# Substitutions at the interface of a minibinder and a rhodanese-like protein

Target, a rhodanese-like domain-containing protein from Dasania marina: MKYPHVVSSVTPVQAKTLINSHDYSYLDVRTREEFSEGNVGGSVNIPLYFSIAIEEQLNNDFIADVAGVFERDSLIVVACKSGARSLAACELMLNAGFSGVVNMRGGFFGLRCDKTGAVIDKGWLDYYL

Starting minibinder, 81 residues: QSPEENLRLEKGSPQYYLALILLQIHLAREEGEPDDITPENIVRGIKRRQPSLSEEEVRKIVEEFFKEHPERVEKYRRYGR

Structure prediction before any mutation:
């Protein structure tokens, strides 16, 4: 019974409305290197992984880092490159009692089908920048 | 158990393995096909990225996750279509 949580997801358009009009913060869970190369202005970077190459390094203090910046009832849009890391981050945050989190589908760069190249989810950059 | 223990993703903890499994599930969907989300493929992905972990231990934990969370796994296969 430990993992009954359902992660809500939003598009980048919905995320921007939440941030601009409903006091949501943007939490970027990409690596520091990814963040430094381009990010959403005003966003907070707390990496879920410090590296995603071979021998990637999980941030063992991820939840503690989030708790150092946000309250448990804070309203947070969580995003990564394409939506996978941020969805995992949302589930970990929900398990830790952060009740106001939503995942941004498509992340910063968008998600494409590897086999066909088709756009599955548009990213933040597809709409804004 | 203490609140600080619940906040860390220490190697060997349930939260550590949950983080690894979730990442591999979503990476498999991004880099492969939804049907590639299987215990065998998730174990392979975790071992590739964390080579110091015992394959036997990882396999047991991954297989338990798939057995205990079949509806959640199926949702992950369809996430992002």
């Amino acid at each position: 019974m430990k993992y009954p949580h359902v992660v809500s997801s939003v598009t980048p358009v919905q995320a921007k409305t939440l941030i601009n009009s409903h006091d949501y913060s943007y939490l970027d869970v990409r690596t520091r290197e990814e963040f430094s190369e381009g990010n959403v202005g005003g966003s907070v970077n707390i990496p879920l992984y410090f590296s995603i190459a071979i021998e990637e390094q999980l941030n063992n203090d991820f939840i503690a880092d989030v708790a150092g910046v946000f309250e448990r009832d804070s309203l947070i849009v969580v995003a990564c490159k394409s939506g996978a890391r941020s969805l995992a981050a949302c589930e970990l945050m929900l398990n830790a009692g952060f009740s106001g989190v939503v995942n941004m589908r498509g992340g910063f760069f968008g998600l494409r089908c590897d086999k066909t190249g088709a756009v599955i989810d548009k990213g933040w950059l597809d709409y804004y920048l | 158990q203490s609140p600080e223990e619940n906040l860390r993703l220490e190697k060997g903890s349930p939260q550590y393995y949950l983080a690894l499994i979730l990442l591999q599930i979503h990476l498999a969907r991004e880099e492969g096909e939804p049907d590639d989300i299987t215990p065998e493929n998730i174990v392979r992905g975790i071992k590739r990225r964390q080579p110091s972990l015992s394959e036997e231990e990882v396999r047991k934990i991954v297989e338990e996750f798939f057995k205990e969370h079949p509806e959640r796994v199926e949702k992950y296969r369809r996430y992002g279509r």

Binder helix 1 lies along the target helix bearing Ala84, Arg85, Leu87, Ala88, Glu91 and Leu92, and also meets target Tyr49 and Leu58. The binder's N-terminal loop runs beside target Asn60, its residues 49–51 face target Glu55 and Glu56, and its C-terminal region reaches target Tyr3 and Glu91. All structures, and all verdicts on whether a substitution strengthens, weakens or preserves binding, are computed rather than measured.

Each mutant is built from and compared with the incumbent, the best design up to that point. Residues belong to the binder unless marked as the target's.

## The flanking loops and the start of helix 1

L9P is predicted to bind far more weakly than the starting design. Leu9 rests against target Leu58 and Asn60 and forms a main-chain hydrogen bond with the latter. Proline has less reach and no amide hydrogen, which may matter in this background, but the mutant cannot be placed reliably on the target.

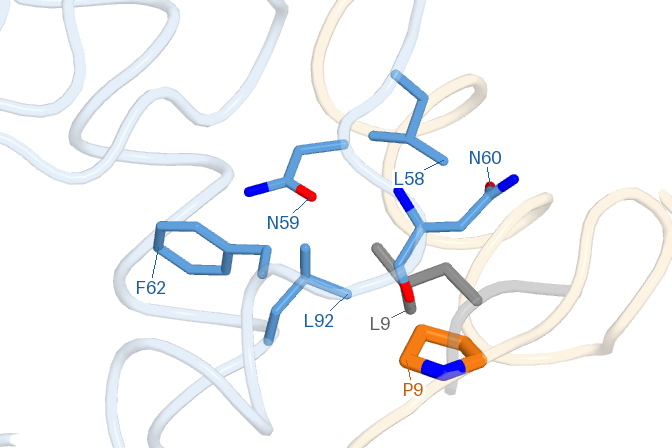
L9P near target Leu58, Asn60 and Leu92, with the old side chain in gray, the new one in orange and target residues in blue. In every panel, a dashed line is a polar contact in that particular model; the discussion ignores those that don't recur across predictions.

P51R ranks about the same as the starting design and is not kept. Pro51 leans on target Glu55, whereas arginine forms a salt bridge and a backbone hydrogen bond with it. Losses elsewhere may offset this: Leu18 leaves target Leu92, and Glu30 loses its hydrogen bond to the backbone of target Ala84.

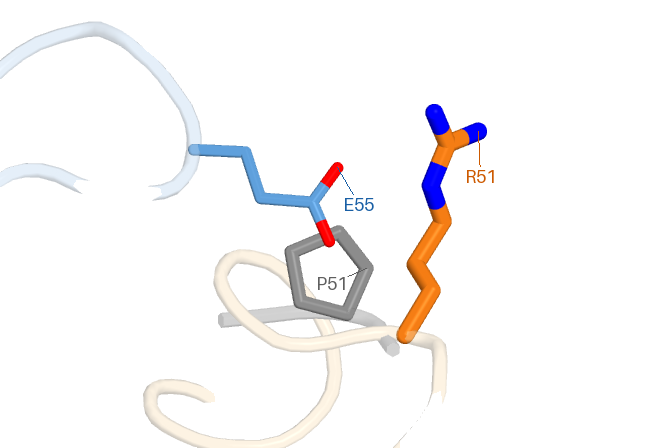
P51R beside target Glu55.

L18N+P51S is expected to hurt. Leu18 and Pro51 touch target Leu92 and Glu55, respectively, and the mutant has no dependable binding geometry. Trading these nonpolar surfaces for small polar groups may be the cost, but neither substitution is isolated.

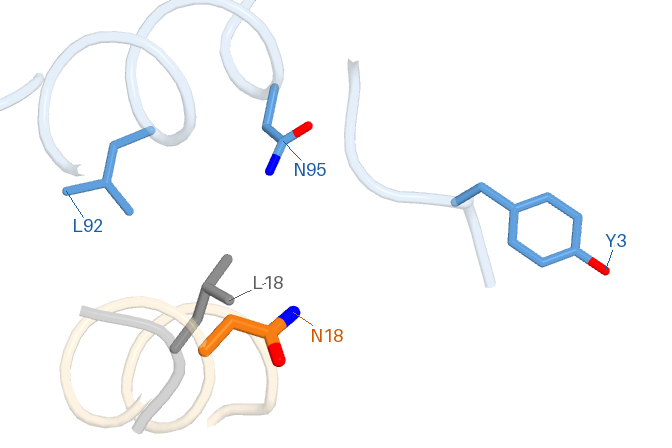
L18N near target Tyr3, Leu92 and Asn95.

L20H is predicted to bind more tightly and becomes the incumbent. Leu20 only grazes target Tyr49, while histidine both lies against it and hydrogen-bonds to it. A polar ring plausibly suits tyrosine, which offers a hydroxyl as well as a flat face. Leu23 and Leu27 also gain contact with target Ala84.

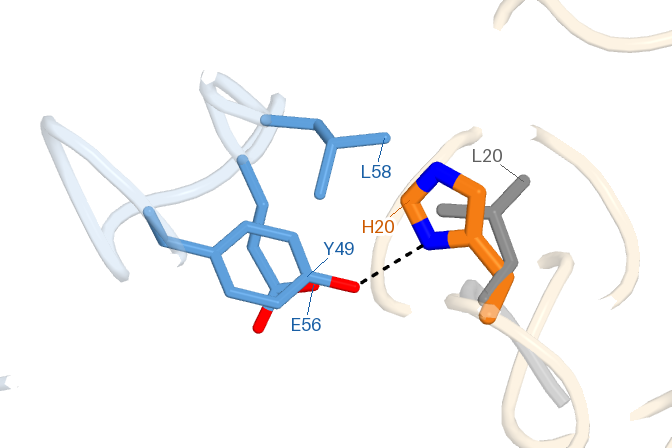
L20H with target Tyr49, Glu56 and Leu58.

## The middle of helix 1 and the neighbouring loops

L18Q+L23F is predicted to be harmless but no improvement, and is set aside. Gln18 still meets target Leu92. Phe23 retains leucine's contacts with target Tyr49, Ala84 and Arg85 and extends to target Glu56. Either both substitutions are nearly neutral or their effects cancel.

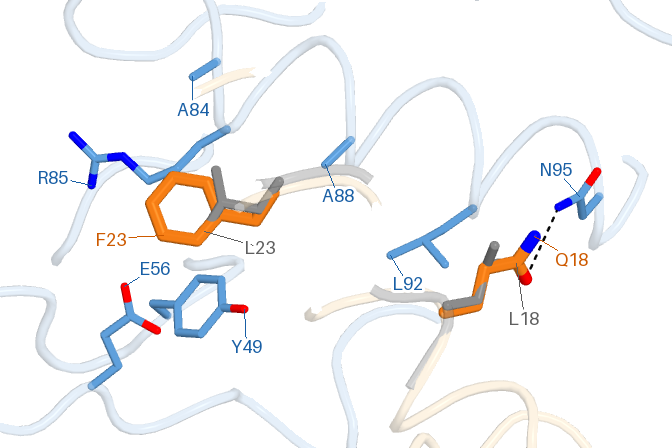
L18Q+L23F among target Tyr49, Glu56, Ala84, Arg85 and Leu92.

L9F ranks worse than the incumbent. Phenylalanine preserves leucine's interactions with target Leu58 and Asn60 and also reaches target Phe62, Ile63 and Leu92. However, Leu23 loses target Ala84, and Gln50 loses both its contact with target Glu55 and its hydrogen bond to the backbone of target Glu56. These losses may outweigh the added hydrophobic contact.

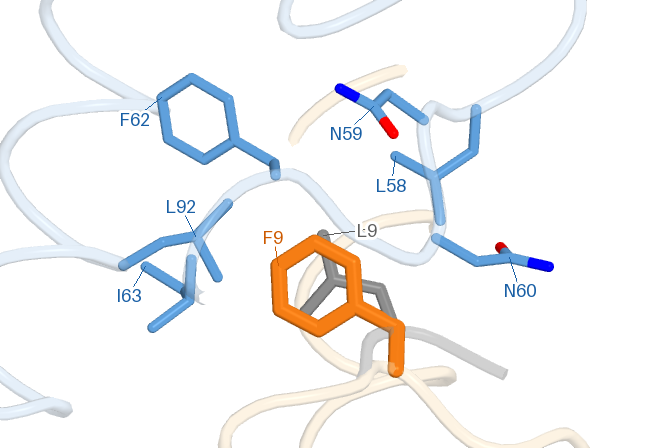
L9F among target Leu58, Asn60, Phe62, Ile63 and Leu92.

L18V+A19K+L23Y+R49Y is expected to be a much weaker binder. No reliable complex emerges, so any explanation rests on the incumbent. There, Ala19 sits against target Leu58 and Leu92, probably a poor setting for a long, charged lysine. Arg49 forms a salt bridge with target Glu56 that tyrosine cannot reproduce. The other substitutions may also contribute.

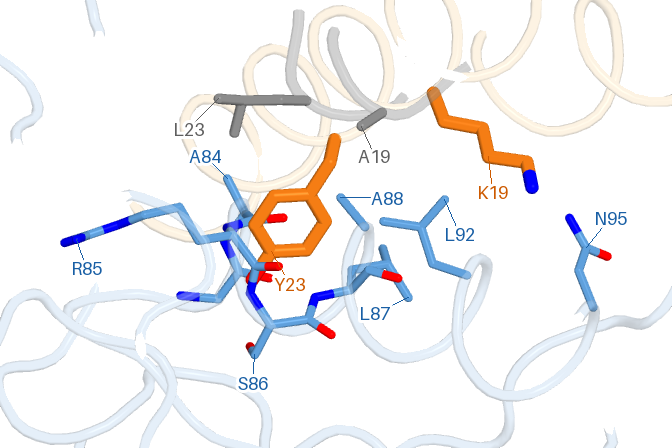
L23Y and A19K, laid onto the incumbent's pose, near target Ala84, Arg85, Ala88 and Leu92.

L23V+Q50N is predicted to be helpful, and both substitutions carry forward. Val23 keeps target Tyr49 and Arg85 and exchanges target Ala84 for Ala88. Gln50 bonds to the backbone of target Glu56, whereas the shorter Asn50 bonds to its side chain, and His20 now hydrogen-bonds to that glutamate too. This polar network could explain the gain, although the pair is not separated.

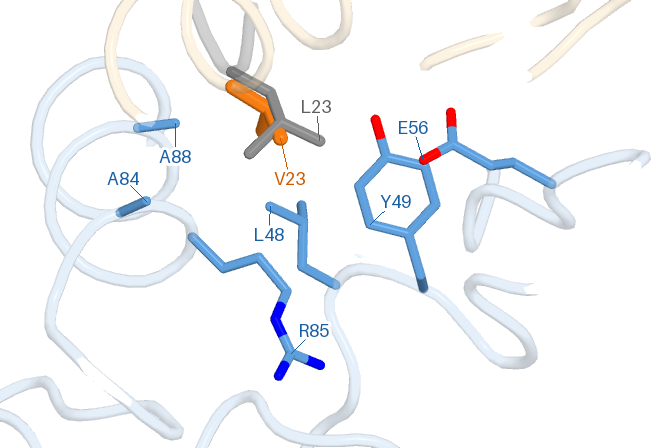
L23V with target Tyr49, Ala84, Arg85 and Ala88.

Q1N+S52R ranks far worse. Gln1 has no lasting contact with the target, but Ser52 forms backbone and side-chain hydrogen bonds with target Glu55. Arginine may be too long for that close arrangement despite its complementary charge. The mutant's placement is too uncertain to confirm this.

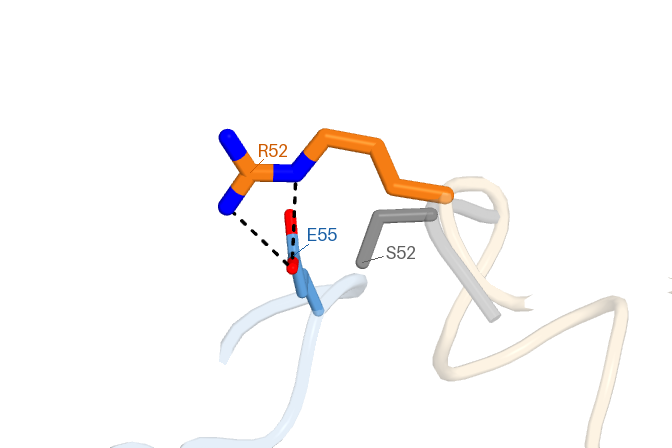
S52R beside target Glu55.

L9F, now in the background containing Val23 and Asn50, is predicted to bind more tightly and is retained. The ring again adds target Phe62, Ile63 and Leu92 to leucine's contacts, and the main-chain bond to target Asn60 survives. This time position 50 keeps its interactions, although Val23 loses target Arg85 and Pro51 loses target Glu55. The reversal suggests that the larger ring pays off only when the rest of the interface can accommodate it.

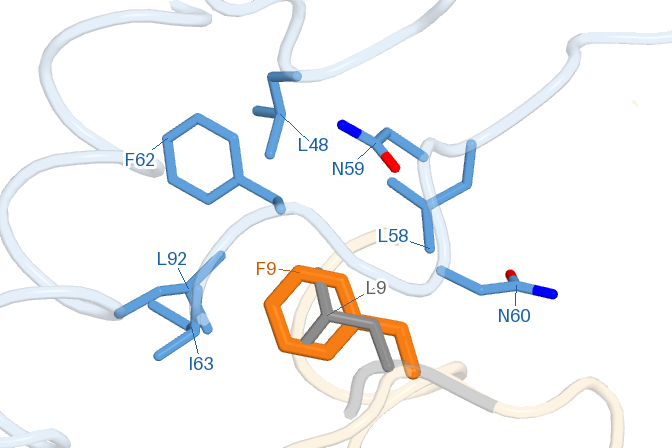
L9F with target Leu48, Leu58, Asn60, Phe62, Ile63 and Leu92.

## The length of helix 1 and the end of helix 2

Y16R+E30R is expected to hurt severely. Tyr16 lies against target Leu58, which arginine scarcely reaches. Arg30 stays on target Leu111 and forms a salt bridge with target Asp114, but gives up glutamate's hydrogen bonds to target Ser82 and the backbone of target Ala84. Phe9 and Val23 also lose hydrophobic contacts, and the new ion pair apparently cannot compensate.

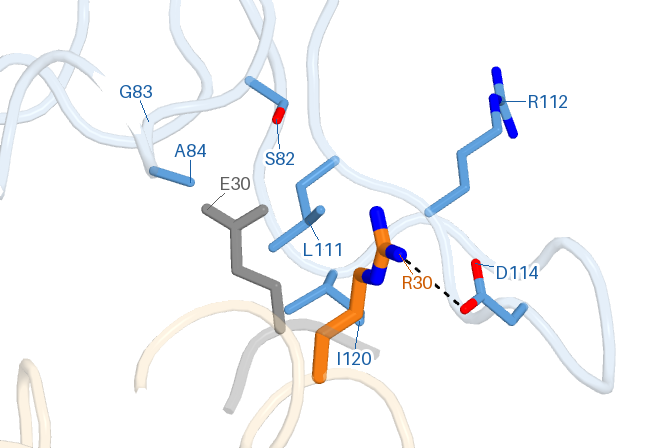
E30R near target Ser82, Ala84, Leu111 and Asp114.

F9P+H26Y+R49K+Y79P ranks about level with the incumbent and is not adopted. Pro9 only brushes target Asn60, and Pro79 abandons target Ser9 and Leu87. Tyr26 preserves histidine's hydrogen bond to target Glu91, while Lys49 loses the salt bridge but pairs with the backbone of target Glu55 and Glu56. The binder shifts, bringing Leu7, Arg8 and Tyr16 into new contacts, which may be why proline at position 9 is tolerated here.

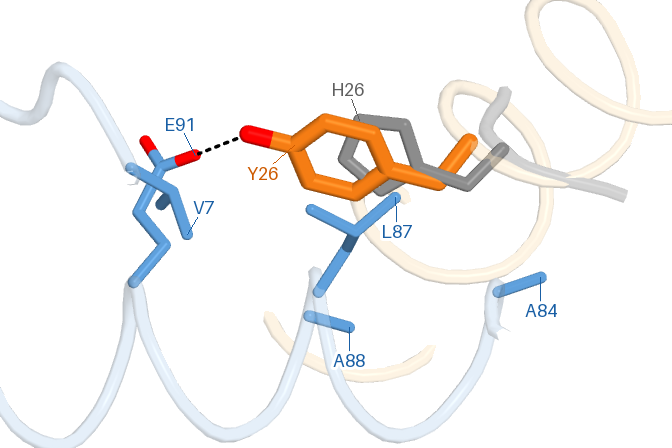
H26Y with target Ala84, Leu87, Ala88 and Glu91.

A19P+V23F+H26Y+R49K is expected to be a stronger binder and becomes the incumbent. Pro19 takes alanine's place against target Leu58 and Leu92. Phe23 keeps target Tyr49 and trades target Ala88 for Ala84 and Arg85. Tyr26, like histidine, covers target Ala84, Leu87 and Ala88 and bonds to target Glu91. Lys49 gives up arginine's polar bonds to target Glu56 and bonds to the backbone of target Ile52.

Glu30 meanwhile moves from target Ser82 and Ala84 to a salt bridge with target Arg105, close to the like charge of target Asp121. Larger rings may cover the target's small alanines more fully, but no single substitution can be credited.

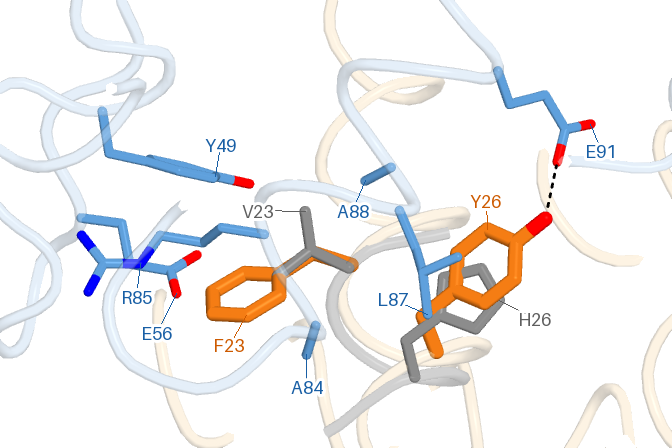
H26Y and V23F among target Tyr49, Ala84, Arg85, Leu87, Ala88 and Glu91.

F23Y+L27F+K49M+P51D is predicted to be very harmful. The mutant has no trustworthy docked arrangement, leaving several possible causes. Added bulk at positions 23 and 27 could crowd target Ala84, methionine lacks lysine's hydrogen-bonding amine, and aspartate puts a negative charge where Pro51 meets target Ile54 and Glu55.

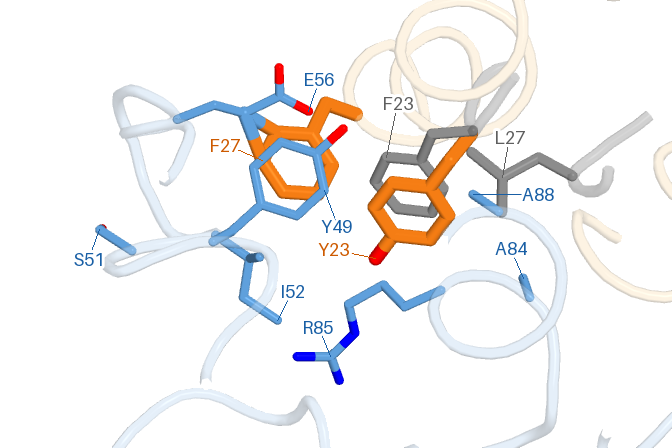
F23Y and L27F near target Tyr49, Ala84 and Arg85.

Y16H+H20K is predicted to bind far more weakly. His16 largely loses tyrosine's contact with target Leu58. Lys20 forms a salt bridge with target Glu56, but forfeits histidine's hydrogen bond to target Tyr49 and its fit against target Tyr49 and Leu58. This patch appears to need close ring contact more than an opposite charge.

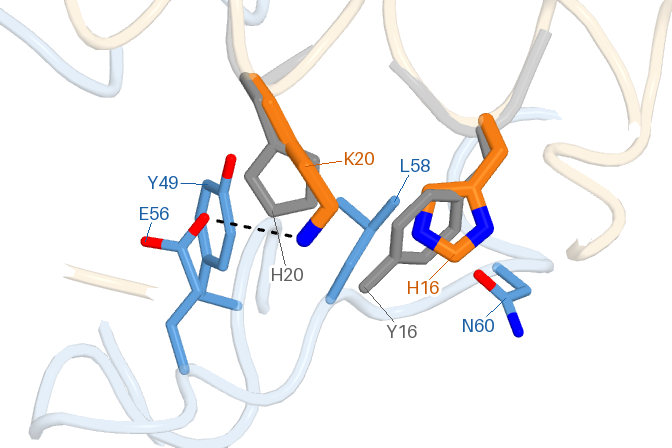
Y16H+H20K with target Tyr49, Glu56, Leu58 and Asn60.

## The acidic end of helix 1 and the C-terminal region

E31R ranks far worse. In the incumbent, Glu31 hydrogen-bonds to target Ser82 and rests on target Leu111. Arginine does neither and only skims target Asp114. The binder shifts, separating Glu30 from target Leu87 and Arg105. Because this is a lone substitution, it suggests that Glu31 helps to seat this end of the helix.

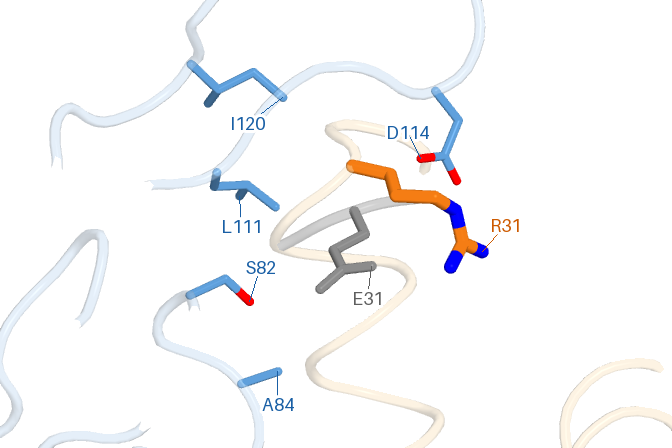
E31R near target Ser82, Leu111 and Asp114.

G80R is predicted to leave binding essentially unchanged and is not kept. Neither residue engages the target consistently, which fits a position outside the interface. The salt bridge between Glu30 and target Arg105 disappears, so that interaction alone seems dispensable.

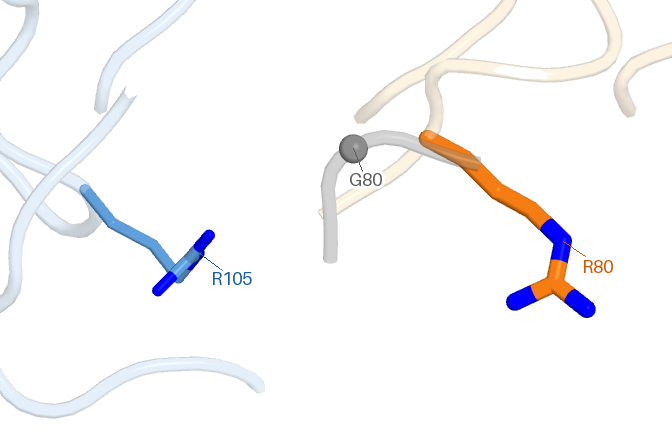
G80R with target Arg105.

P19L+Y26W+E30Y+Y76L is expected to be a far weaker binder. Tyr26 and Tyr76 both hydrogen-bond to target Glu91, and the mutant removes both hydroxyls while adding bulk at positions 19, 26 and 30. Lost bonds and crowding are plausible causes, but the complex is too poorly defined to distinguish them.

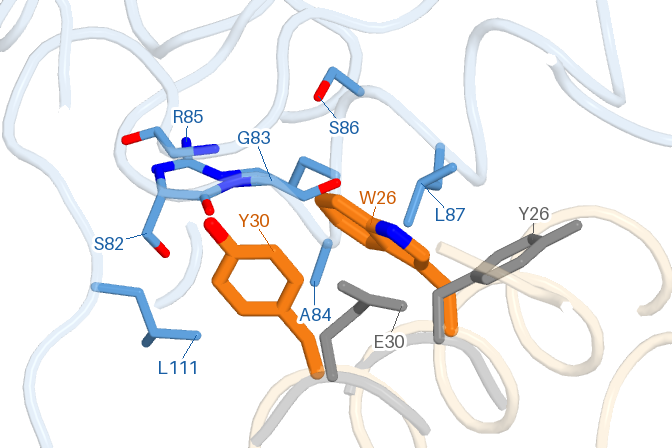
Y26W and E30Y, laid onto the incumbent's pose, near target Ser82, Ala84, Leu87 and Leu111.

## The whole interface

The best design overall carries L9F+A19P+L20H+L23F+H26Y+R49K+Q50N. It ranks far better than the starting design, and its interface is predicted with confidence.

Its sequence: QSPEENLRFEKGSPQYYLPHILFQIYLAREEGEPDDITPENIVRGIKRKNPSLSEEEVRKIVEEFFKEHPERVEKYRRYGR

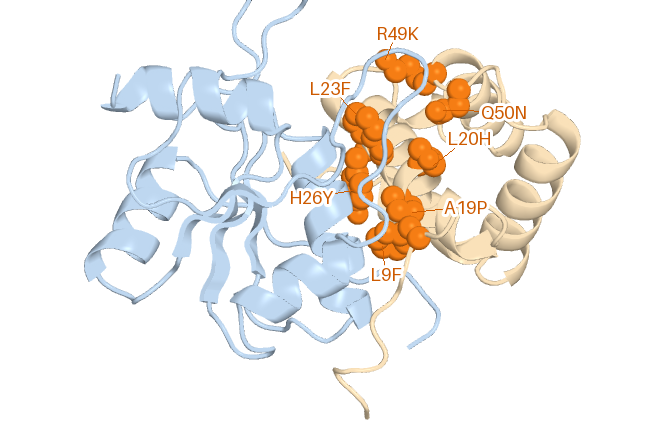
The final complex, with the target in pale blue, the binder in pale orange and side chains that differ from the start as orange spheres.

The predictions favor a helix that presents nonpolar and aromatic side chains to target Tyr49, Leu58, Ala84, Ala88 and Leu92. That face includes Tyr16, Leu18, a compact alanine or proline at 19, Leu22, and a hydrophobic residue at 23, where leucine, valine and phenylalanine each serve in an incumbent. Phe9 extends the surface and pairs with the backbone of target Asn60, but its advantage appears only after L23V+Q50N.

Around this core, the predictions favor well-placed hydrogen bonds: His20 to target Tyr49 and Glu56, Asn50 to target Glu56, Ser52 to target Glu55, Tyr26 and Tyr76 to target Glu91, and Glu31 to target Ser82. Single substitutions support His20 and Glu31, while the others rest on contacts and combined changes.

The predictions disfavor arginine at 31 and, less directly, long positive side chains at 16, 19, 20, 30 and 52. They also disfavor the combinations that put tyrosine at 23 or tryptophan at 26. A new salt bridge is not expected to make up for the close fit and hydrogen bonds it displaces.